Student: The target is a LytTR family two-component transcriptional regulator from Bacteroidota.

Its sequence is: MLKCLIVDDDLMARTAMENLCKRAENLEIAASFASAEEALQFLNNDRVDLIFLDVEMPGLSGIELMDRLSSFPHIIITSARTEYAYEAFEYQVVDYLKKPITFLRFQRAMEKVLDAERRIQKYKEEAKDVYIREEGKLVRISLDDILFFENLGDYVTIRTANGKRHIIHGTMKGIDSKMKDPRFVKVHRSYIINLDKIKDIEENTLVIAETVIPISRSHKQGLLNRLNFL

The starting nanobody is: QVQLVESGGGLVQPGGSLRLSCAASGFTFDALYETWVRQAPGKGPEWIATIWDDGGTQYADSTKGRFTISRDNAKNTLYLQMTSLKPEDTALYYCARVAYDESTGKYYYYRGPGTQVTVSS

Modelled complex:
């Protein structure tokens, strides 16, 4: 179920797009806005997977909205005209829908979005590194170097084999959802560990490097299921 | 001039049936979709059913299985077949369509004046 945003200054166009989304049944409409400014304010605090974006709006245009995005949702452009297709191409949008938008054409655009989602997920599952934001810069960390993640209030620390500790703003739930590599498993509300780095496991604890990490009862069976026993 | 006119409403007993019609005239371009909406006294409008230009249909949970939307393109007429009617189905029923005007580049909503359906013993 993809979350989407609809941005179009024409009420009837927004309503038509909302009805297409409801008919498709594979989309959740997070919000619908009449202006790019409202959409940008929403996106400061929320994330969506997809934006249906009209490029011809008073004030801040759809093209200008794309220039100001801080995230990278999939974008499908809508327009009464075809001449904006070249400019839209520069922003690597998923599709360009000329009004009036039929359900068949909408479905074809949605197939392209789903294909793009599958490619992104496959790339993340095959990745050997992750990037984190630390003190205002992006830092690359090899997955092979990560020992474990530990919750520290509003922050998560990343312990690496090379002795470095990295501190990022985030949640254990957020890390758990984003880490696609199967070597990382949550063993406690405060710990996500690298299975490849476990030295031993005792009753309700495990050891990675010289650190003793607790295993909660709710996560214990999940951990044991991931191990190869002889 | 463009016009939608509903007919077929009236008084019916609980458990009864009615067929509403909506005649369209004066339109020079096709509808993207057509709907039935009802409004009971003191309540806001309630969407009932939609039929799309490709023939696909959707129904509200409140009437699903009891009401059927259909269209006769040769007569330019939209229908709502209602069965197993209940007192809570009492309302003013409207047909509506959404159409796109290529000359203005905009979608337009058109609605008829409605036909009254009253379900009462």
């Amino acid at each position: 179920m993809l979350k989407c945003l609809i941005v179009d200054d024409d009420l009837m166009a927004r309503t038509a797009m909302e009805n297409l989304c409801k008919r498709a049944e594979n989309l959740e409409i997070a919000a619908s806005f009449a202006s790019a400014e409202e959409a940008l304010q929403f996106l400061n605090n929320d994330r969506v997977d997809l934006i249906f974006l009209d490029v011809e709006m008073p004030g801040l245009s759809g093209i200008e909205l794309m220039d100001r995005l801080s995230s990278f949702p999939h974008i499908i452009i809508t327009s009464a005209r075809t001449e904006y297709a070249y400019e839209a191409f520069e922003y690597q949008v998923v599709d360009y829908l000329k009004k009036p938008i039929t359900f068949l054409r909408f479905q074809r655009a949605m197939e392209k979005v789903l294909d793009a989602e599958r490619r992104i997920q496959k790339y993340k599952e095959e990745a050997k590194d992750v990037y984190i934001r630390e003190e205002g810069k992006l830092v690359r960390i090899s997955l092979d170097d990560i020992l474990f993640f530990e919750n520290l209030g509003d922050y998560v620390t990343i312990r690496t084999a090379n002795g470095k500790r990295h501190i990022i703003h985030g949640t254990m739930k957020g890390i758990d959802s984003k880490m696609k590599d199967p070597r990382f498993v949550k063993v406690h509300r405060s710990y996500i560990i690298n299975l490849d780095k476990i030295k031993d496991i005792e009753e309700n604890t495990l050891v990675i490097a010289e650190t003793v990490i607790p295993i909660s009862r709710s996560h214990k069976q999940g951990l044991l299921n991931r191990l190869n026993f002889l | 001039q463009v016009q939608l006119v509903e007919s077929g409403g009236g008084l019916v007993q609980p458990g009864g049936s009615l067929r509403l019609s909506c005649a369209a005239s004066g339109f020079t371009f096709d509808a993207l979709y057509e709907t039935w909406v009802r409004q009971a006294p003191g309540k806001g409008p309630e969407w009932i059913a939609t039929i799309w230009d490709d023939g696909g249909t959707q129904y509200a949970d409140s009437t699903k299985g009891r009401f059927t939307i259909s269209r006769d393109n040769a007569k330019n007429t939209l229908y709502l077949q209602m069965t197993s009617l209940k007192p809570e189905d009492t309302a003013l029923y409207y047909c509506a369509r959404v159409a796109y005007d290529e000359s203005t580049g905009k979608y337009y909503y058109y609605r008829g004046p409605g036909t009254q359906v009253t379900v009462s013993s």

Tutor: All structures and changes in binding discussed here are computed, not measured.

Student: Numbering each chain sequentially, what does Tyr33Leu in the binder's CDR1 do?

Tutor: It is predicted to impair binding severely. Tyr33 lies against the target's helical Asn19 and hydrogen-bonds to it, whereas the leucine variant has no reliable pose. Leucine is shorter and its side chain cannot hydrogen-bond, which may explain the loss. The starting design remains the template, the best design so far.

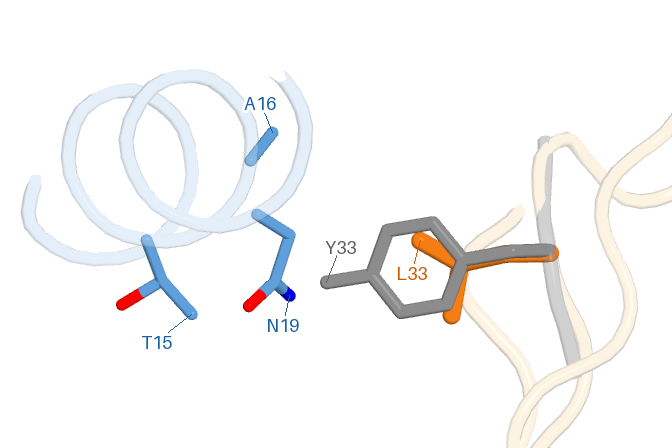
Tyr33Leu is overlaid on the template's pose, with the old side chain gray, the new one orange, and target Thr15, Ala16 and Asn19 blue. These views use one predicted model apiece and draw its polar contacts as dashes; a bond that most other predictions lack is treated as absent in the text.

Student: What about Tyr33His?

Tutor: This variant comes out far behind in the prediction and cannot be placed with confidence. Histidine offers a ring and hydrogen-bonding groups, but perhaps lacks tyrosine's reach toward target Asn19.

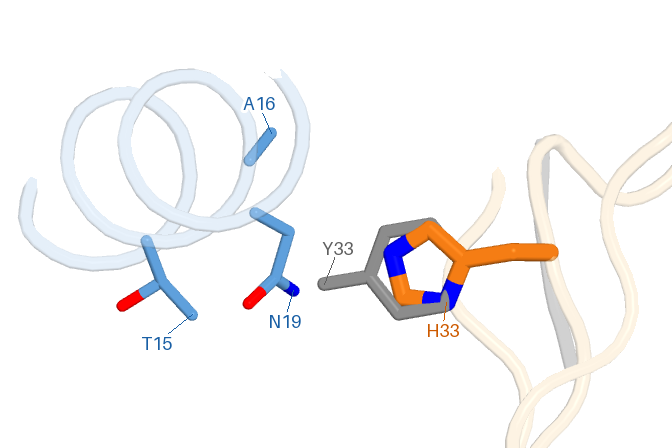
Tyr33His is shown with target Thr15, Ala16 and Asn19.

Student: How does Tyr100Met in CDR3 fare?

Tutor: The calculation strongly disfavors it. Tyr100 rests on Lys99 and Pro100 in a target loop; with methionine, the binding arrangement is uncertain. Flat aromatic rings often fit well against proline and lysine's carbon chain, and a flexible side chain may be a poor substitute.

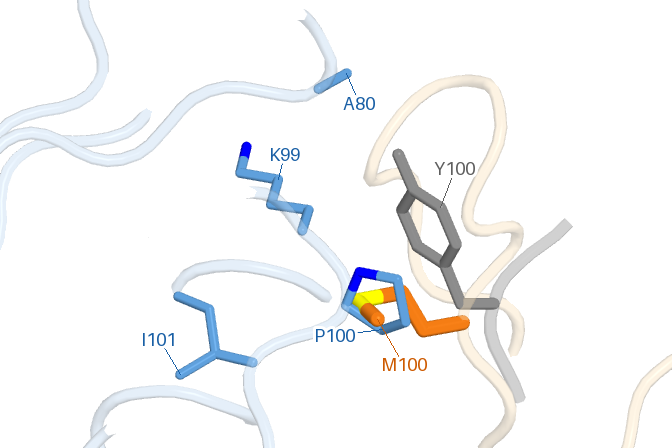
Tyr100Met is overlaid on the template's pose beside target Ala80, Lys99, Pro100 and Ile101.

Student: And Tyr107Met, also in CDR3?

Tutor: The predicted effect is strongly negative. Tyr107 spans two parts of the target, touching helical Met12, Ala13 and Ala16 as well as loop residues Lys99 and Pro100. It also hydrogen-bonds to the backbone of target Ile101. The variant has no dependable pose, plausibly because methionine supplies neither the broad ring nor the hydroxyl.

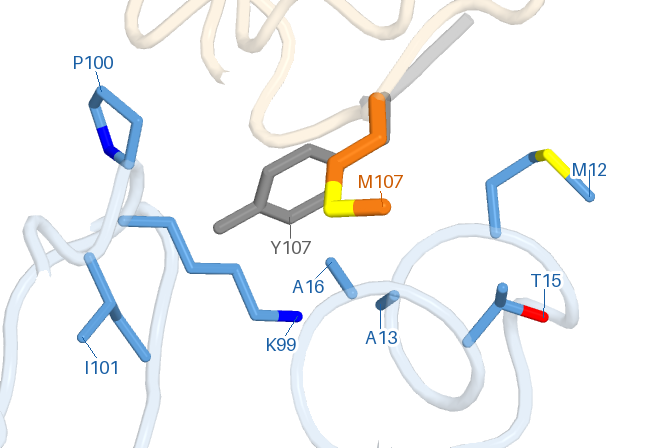
Tyr107Met is overlaid on the template's pose among target Met12, Ala13, Thr15, Ala16 and Lys99 to Ile101.

Student: What happens with Gly105Glu in CDR3?

Tutor: It is predicted to improve binding. Glycine only grazes Ala80 in a target loop, while glutamate sits against it and forms a salt bridge with neighboring Arg81. The added packing and the pairing of opposite charges probably account for the gain. This variant becomes the template.

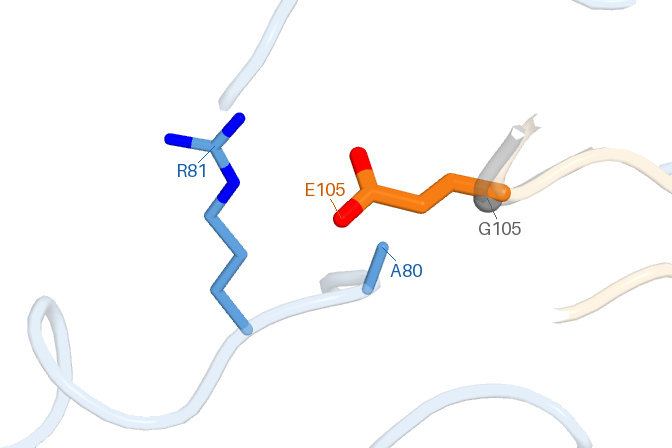
Gly105Glu is shown with target Ala80 and Arg81.

Student: What about Gly56Tyr in CDR2?

Tutor: That swap is predicted to diminish binding greatly, so Gly56 stays. Glycine brushes the target's helical Arg23, and the tyrosine variant has no convincing placement. A large ring might crowd this spot, or CDR2 might need glycine's backbone freedom; the contacts don't settle it.

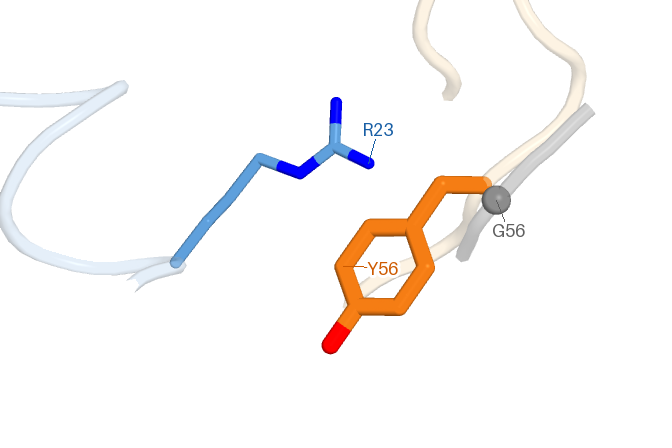
Gly56Tyr is shown with target Arg23.

Student: How does Tyr109Ile in CDR3 compare?

Tutor: It falls far behind the template in the prediction. Tyr109 leans on target Met12, and no trustworthy pose emerges with isoleucine. Methionine often associates with aromatic rings, so a short, branched side chain may fit poorly despite being hydrophobic.

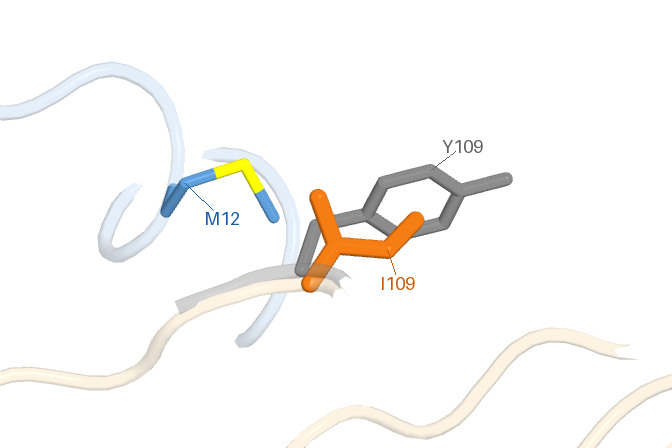
Tyr109Ile is overlaid on the template's pose beside target Met12.

Student: What does Tyr107Arg do?

Tutor: It is heavily disfavored by the calculation, and its pose is uncertain. Arginine can donate hydrogen bonds, but it would bring a positive charge to where tyrosine meets the target's nonpolar Met12, Ala13, Ala16 and Pro100, beside positively charged Lys99. That looks like a chemical mismatch.

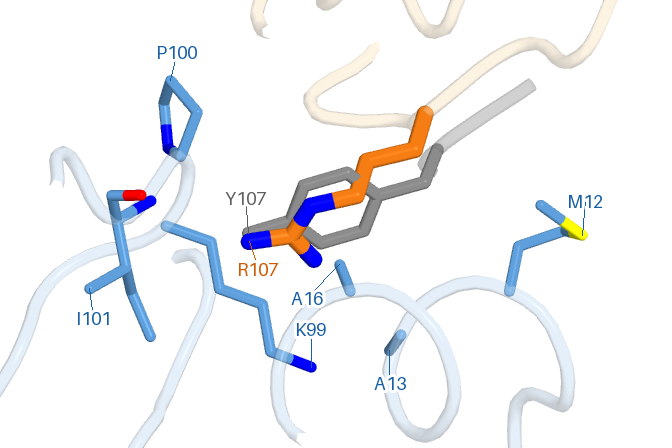
Tyr107Arg is overlaid on the template's pose among target Met12, Ala13, Ala16 and Lys99 to Ile101.

Student: And Glu102Tyr in CDR3?

Tutor: This one comes out ahead in the prediction. Although Glu102 forms a salt bridge with target Lys98 in the starting design, in the current template it only skims Lys98 and Pro100. Tyrosine settles against that proline, suggesting that ring packing is worth more here than a loosely engaged charge. The template now carries Tyr102 and Glu105.

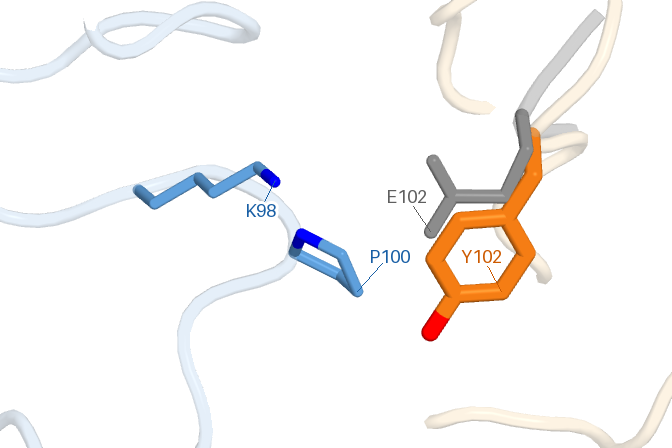
Glu102Tyr is shown with target Lys98 and Pro100.

Student: What happens with Glu105Trp?

Tutor: It is predicted to impair binding sharply. Glu105 contacts target Ala80 and pairs with Arg81, while the tryptophan variant cannot be positioned reliably. Losing the charge pair, adding a bulky ring, or both could be responsible. Glu105 stays.

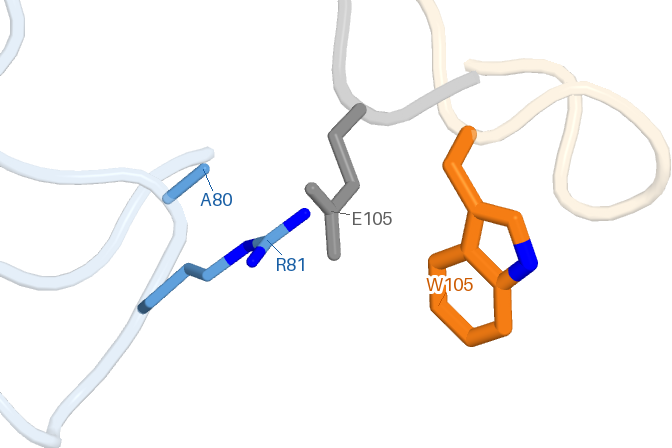
Glu105Trp is overlaid on the template's pose beside target Ala80 and Arg81.

Student: How does Tyr33Met fare?

Tutor: Its predicted effect is large and negative, with no well-defined pose. Methionine is fairly long, but has no ring to lay against target Asn19 and no hydroxyl to bond with it. Together with leucine and histidine, it suggests that this position depends on tyrosine's combination of shape, reach and polar tip.

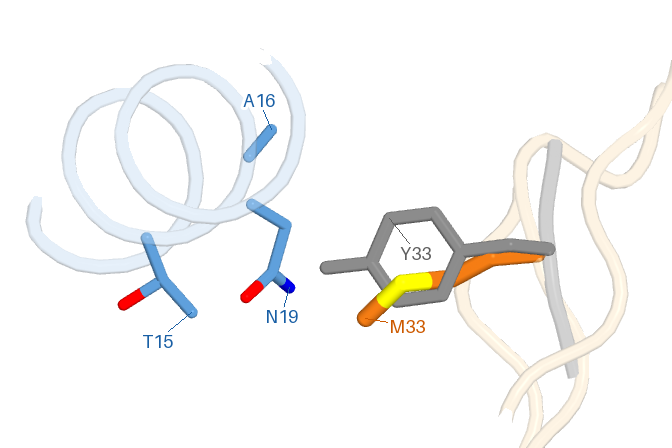
Tyr33Met is overlaid on the template's pose beside target Thr15, Ala16 and Asn19.

Student: What about Val98Met in CDR3?

Tutor: The calculation favors it. Valine makes no consistent contact with the target, whereas methionine reaches Met12 and Thr15 on the target helix. Its longer, flexible side chain probably bridges a gap that valine cannot, adding nonpolar contact. Met98 joins Tyr102 and Glu105 in the template.

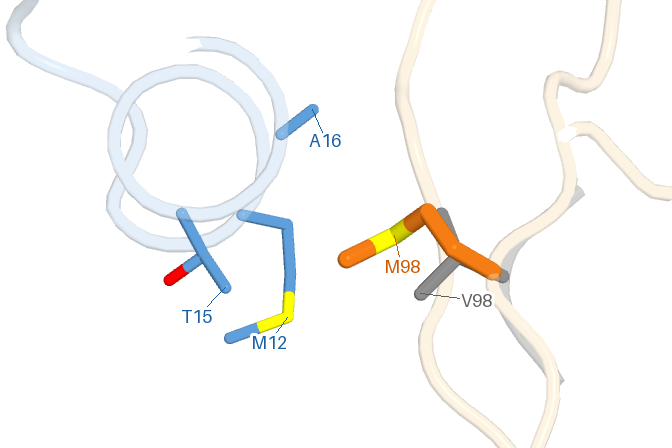
Val98Met is shown with target Met12, Thr15 and Ala16.

Student: What does Tyr107Asp do?

Tutor: It is predicted to diminish binding drastically, leaving the binder's placement unclear. Aspartate is probably too short to span the target helix and loop as tyrosine does, and burying its charge against that largely nonpolar patch would be costly.

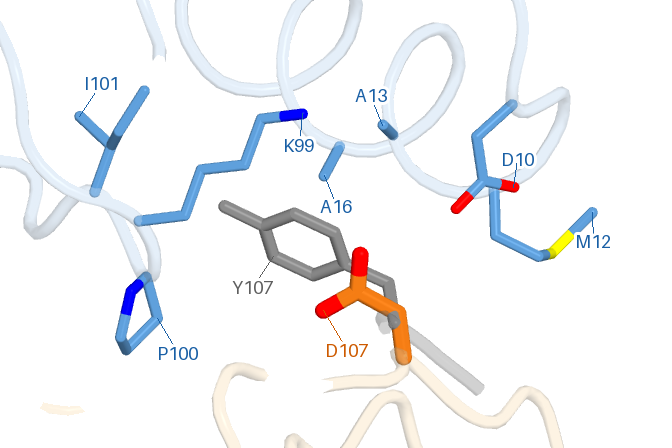
Tyr107Asp is overlaid on the template's pose among target Asp10, Met12, Ala13, Ala16 and Lys99 to Ile101.

Student: And Tyr107Pro?

Tutor: In the prediction it comes out far behind. The binder adopts a different pose, in which Pro107 has no lasting contact with the target. Tyrosine's packing and its hydrogen bond to target Ile101 are gone, and proline's constrained backbone may also reshape CDR3.

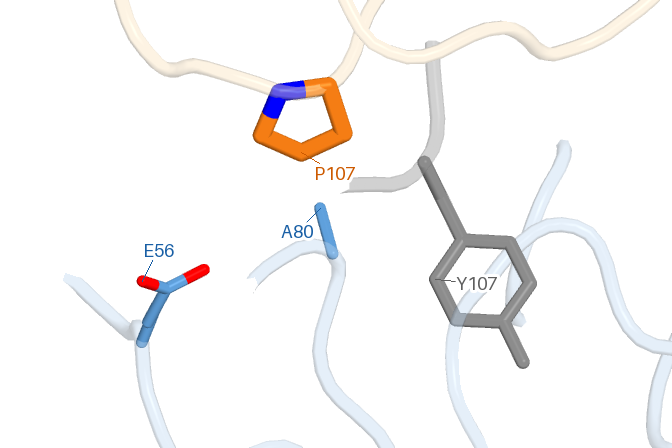
Tyr107Pro is shown with the template overlaid on the variant's pose, beside target Glu56 and Ala80.

Student: How does Tyr100Val compare?

Tutor: The calculation strongly disfavors it and gives no dependable pose. Small, branched valine probably cannot cover target Lys99 and Pro100 as tyrosine does. Since the longer methionine also fares badly, nonpolar character alone seems insufficient here.

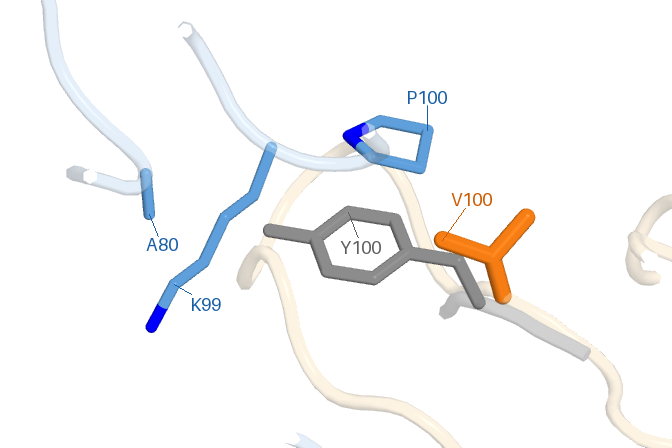
Tyr100Val is overlaid on the template's pose beside target Ala80, Lys99 and Pro100.

Student: What happens with Tyr107Gly?

Tutor: The predicted effect is severely negative, and the pose is unresolved. Glycine has no side chain to fill the space between the target helix and loop or to reach the backbone of target Ile101. Losing those interactions is a likely common cause for all the swaps at this position. The template is unchanged.

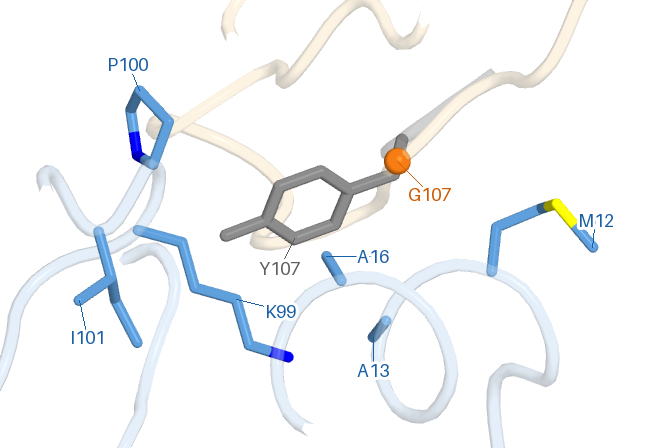
Tyr107Gly is overlaid on the template's pose among target Met12, Ala13, Ala16 and Lys99 to Ile101.

Student: Which design is best overall?

Tutor: The one combining Val98Met, Glu102Tyr and Gly105Glu, which comes out far ahead of the starting design in the prediction.

Its sequence is: QVQLVESGGGLVQPGGSLRLSCAASGFTFDALYETWVRQAPGKGPEWIATIWDDGGTQYADSTKGRFTISRDNAKNTLYLQMTSLKPEDTALYYCARMAYDYSTEKYYYYRGPGTQVTVSS

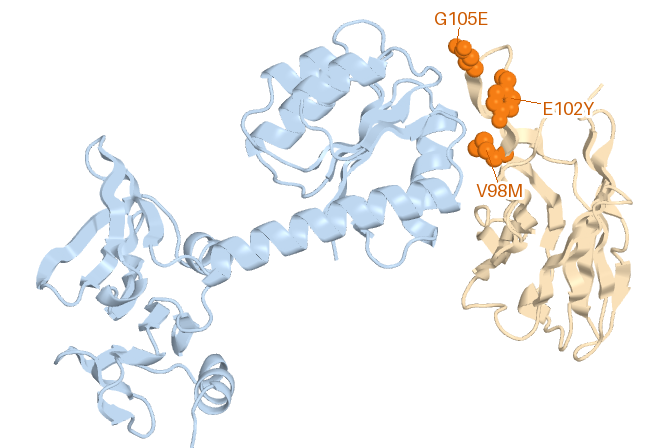
The whole final complex is shown with the target pale blue, the binder pale orange, and the changed side chains Met98, Tyr102 and Glu105 as orange spheres.

Student: So what does this target want from a binder?

Tutor: The predictions favor an interface built on tyrosines. Binder Tyr107 lies between the target's helix and loop and bonds to the Ile101 backbone, Tyr33 engages target Asn19, Tyr100 covers target Lys99 and Pro100, and Tyr109 meets target Met12.

Around these, the calculation favors a long nonpolar side chain at binder position 98 for target Met12 and Thr15, an aromatic ring at 102 for target Pro100, and an acidic side chain at 105 for target Arg81.

In the final model, binder Trp52 also rests on target Asn19, Leu20 and Arg23. That arginine forms a salt bridge with binder Asp54 and touches binder Gln58, while binder Leu32 meets target Pro100. No variant tests these four binder positions, so their importance is less certain.

The predictions argue against trading the tyrosines at 33, 100, 107 and 109 for smaller or aliphatic residues, putting either charge at 107, or placing bulky rings at 56 or 105. They favor keeping those tyrosines and giving weakly engaged CDR3 positions side chains that suit the target residues nearby.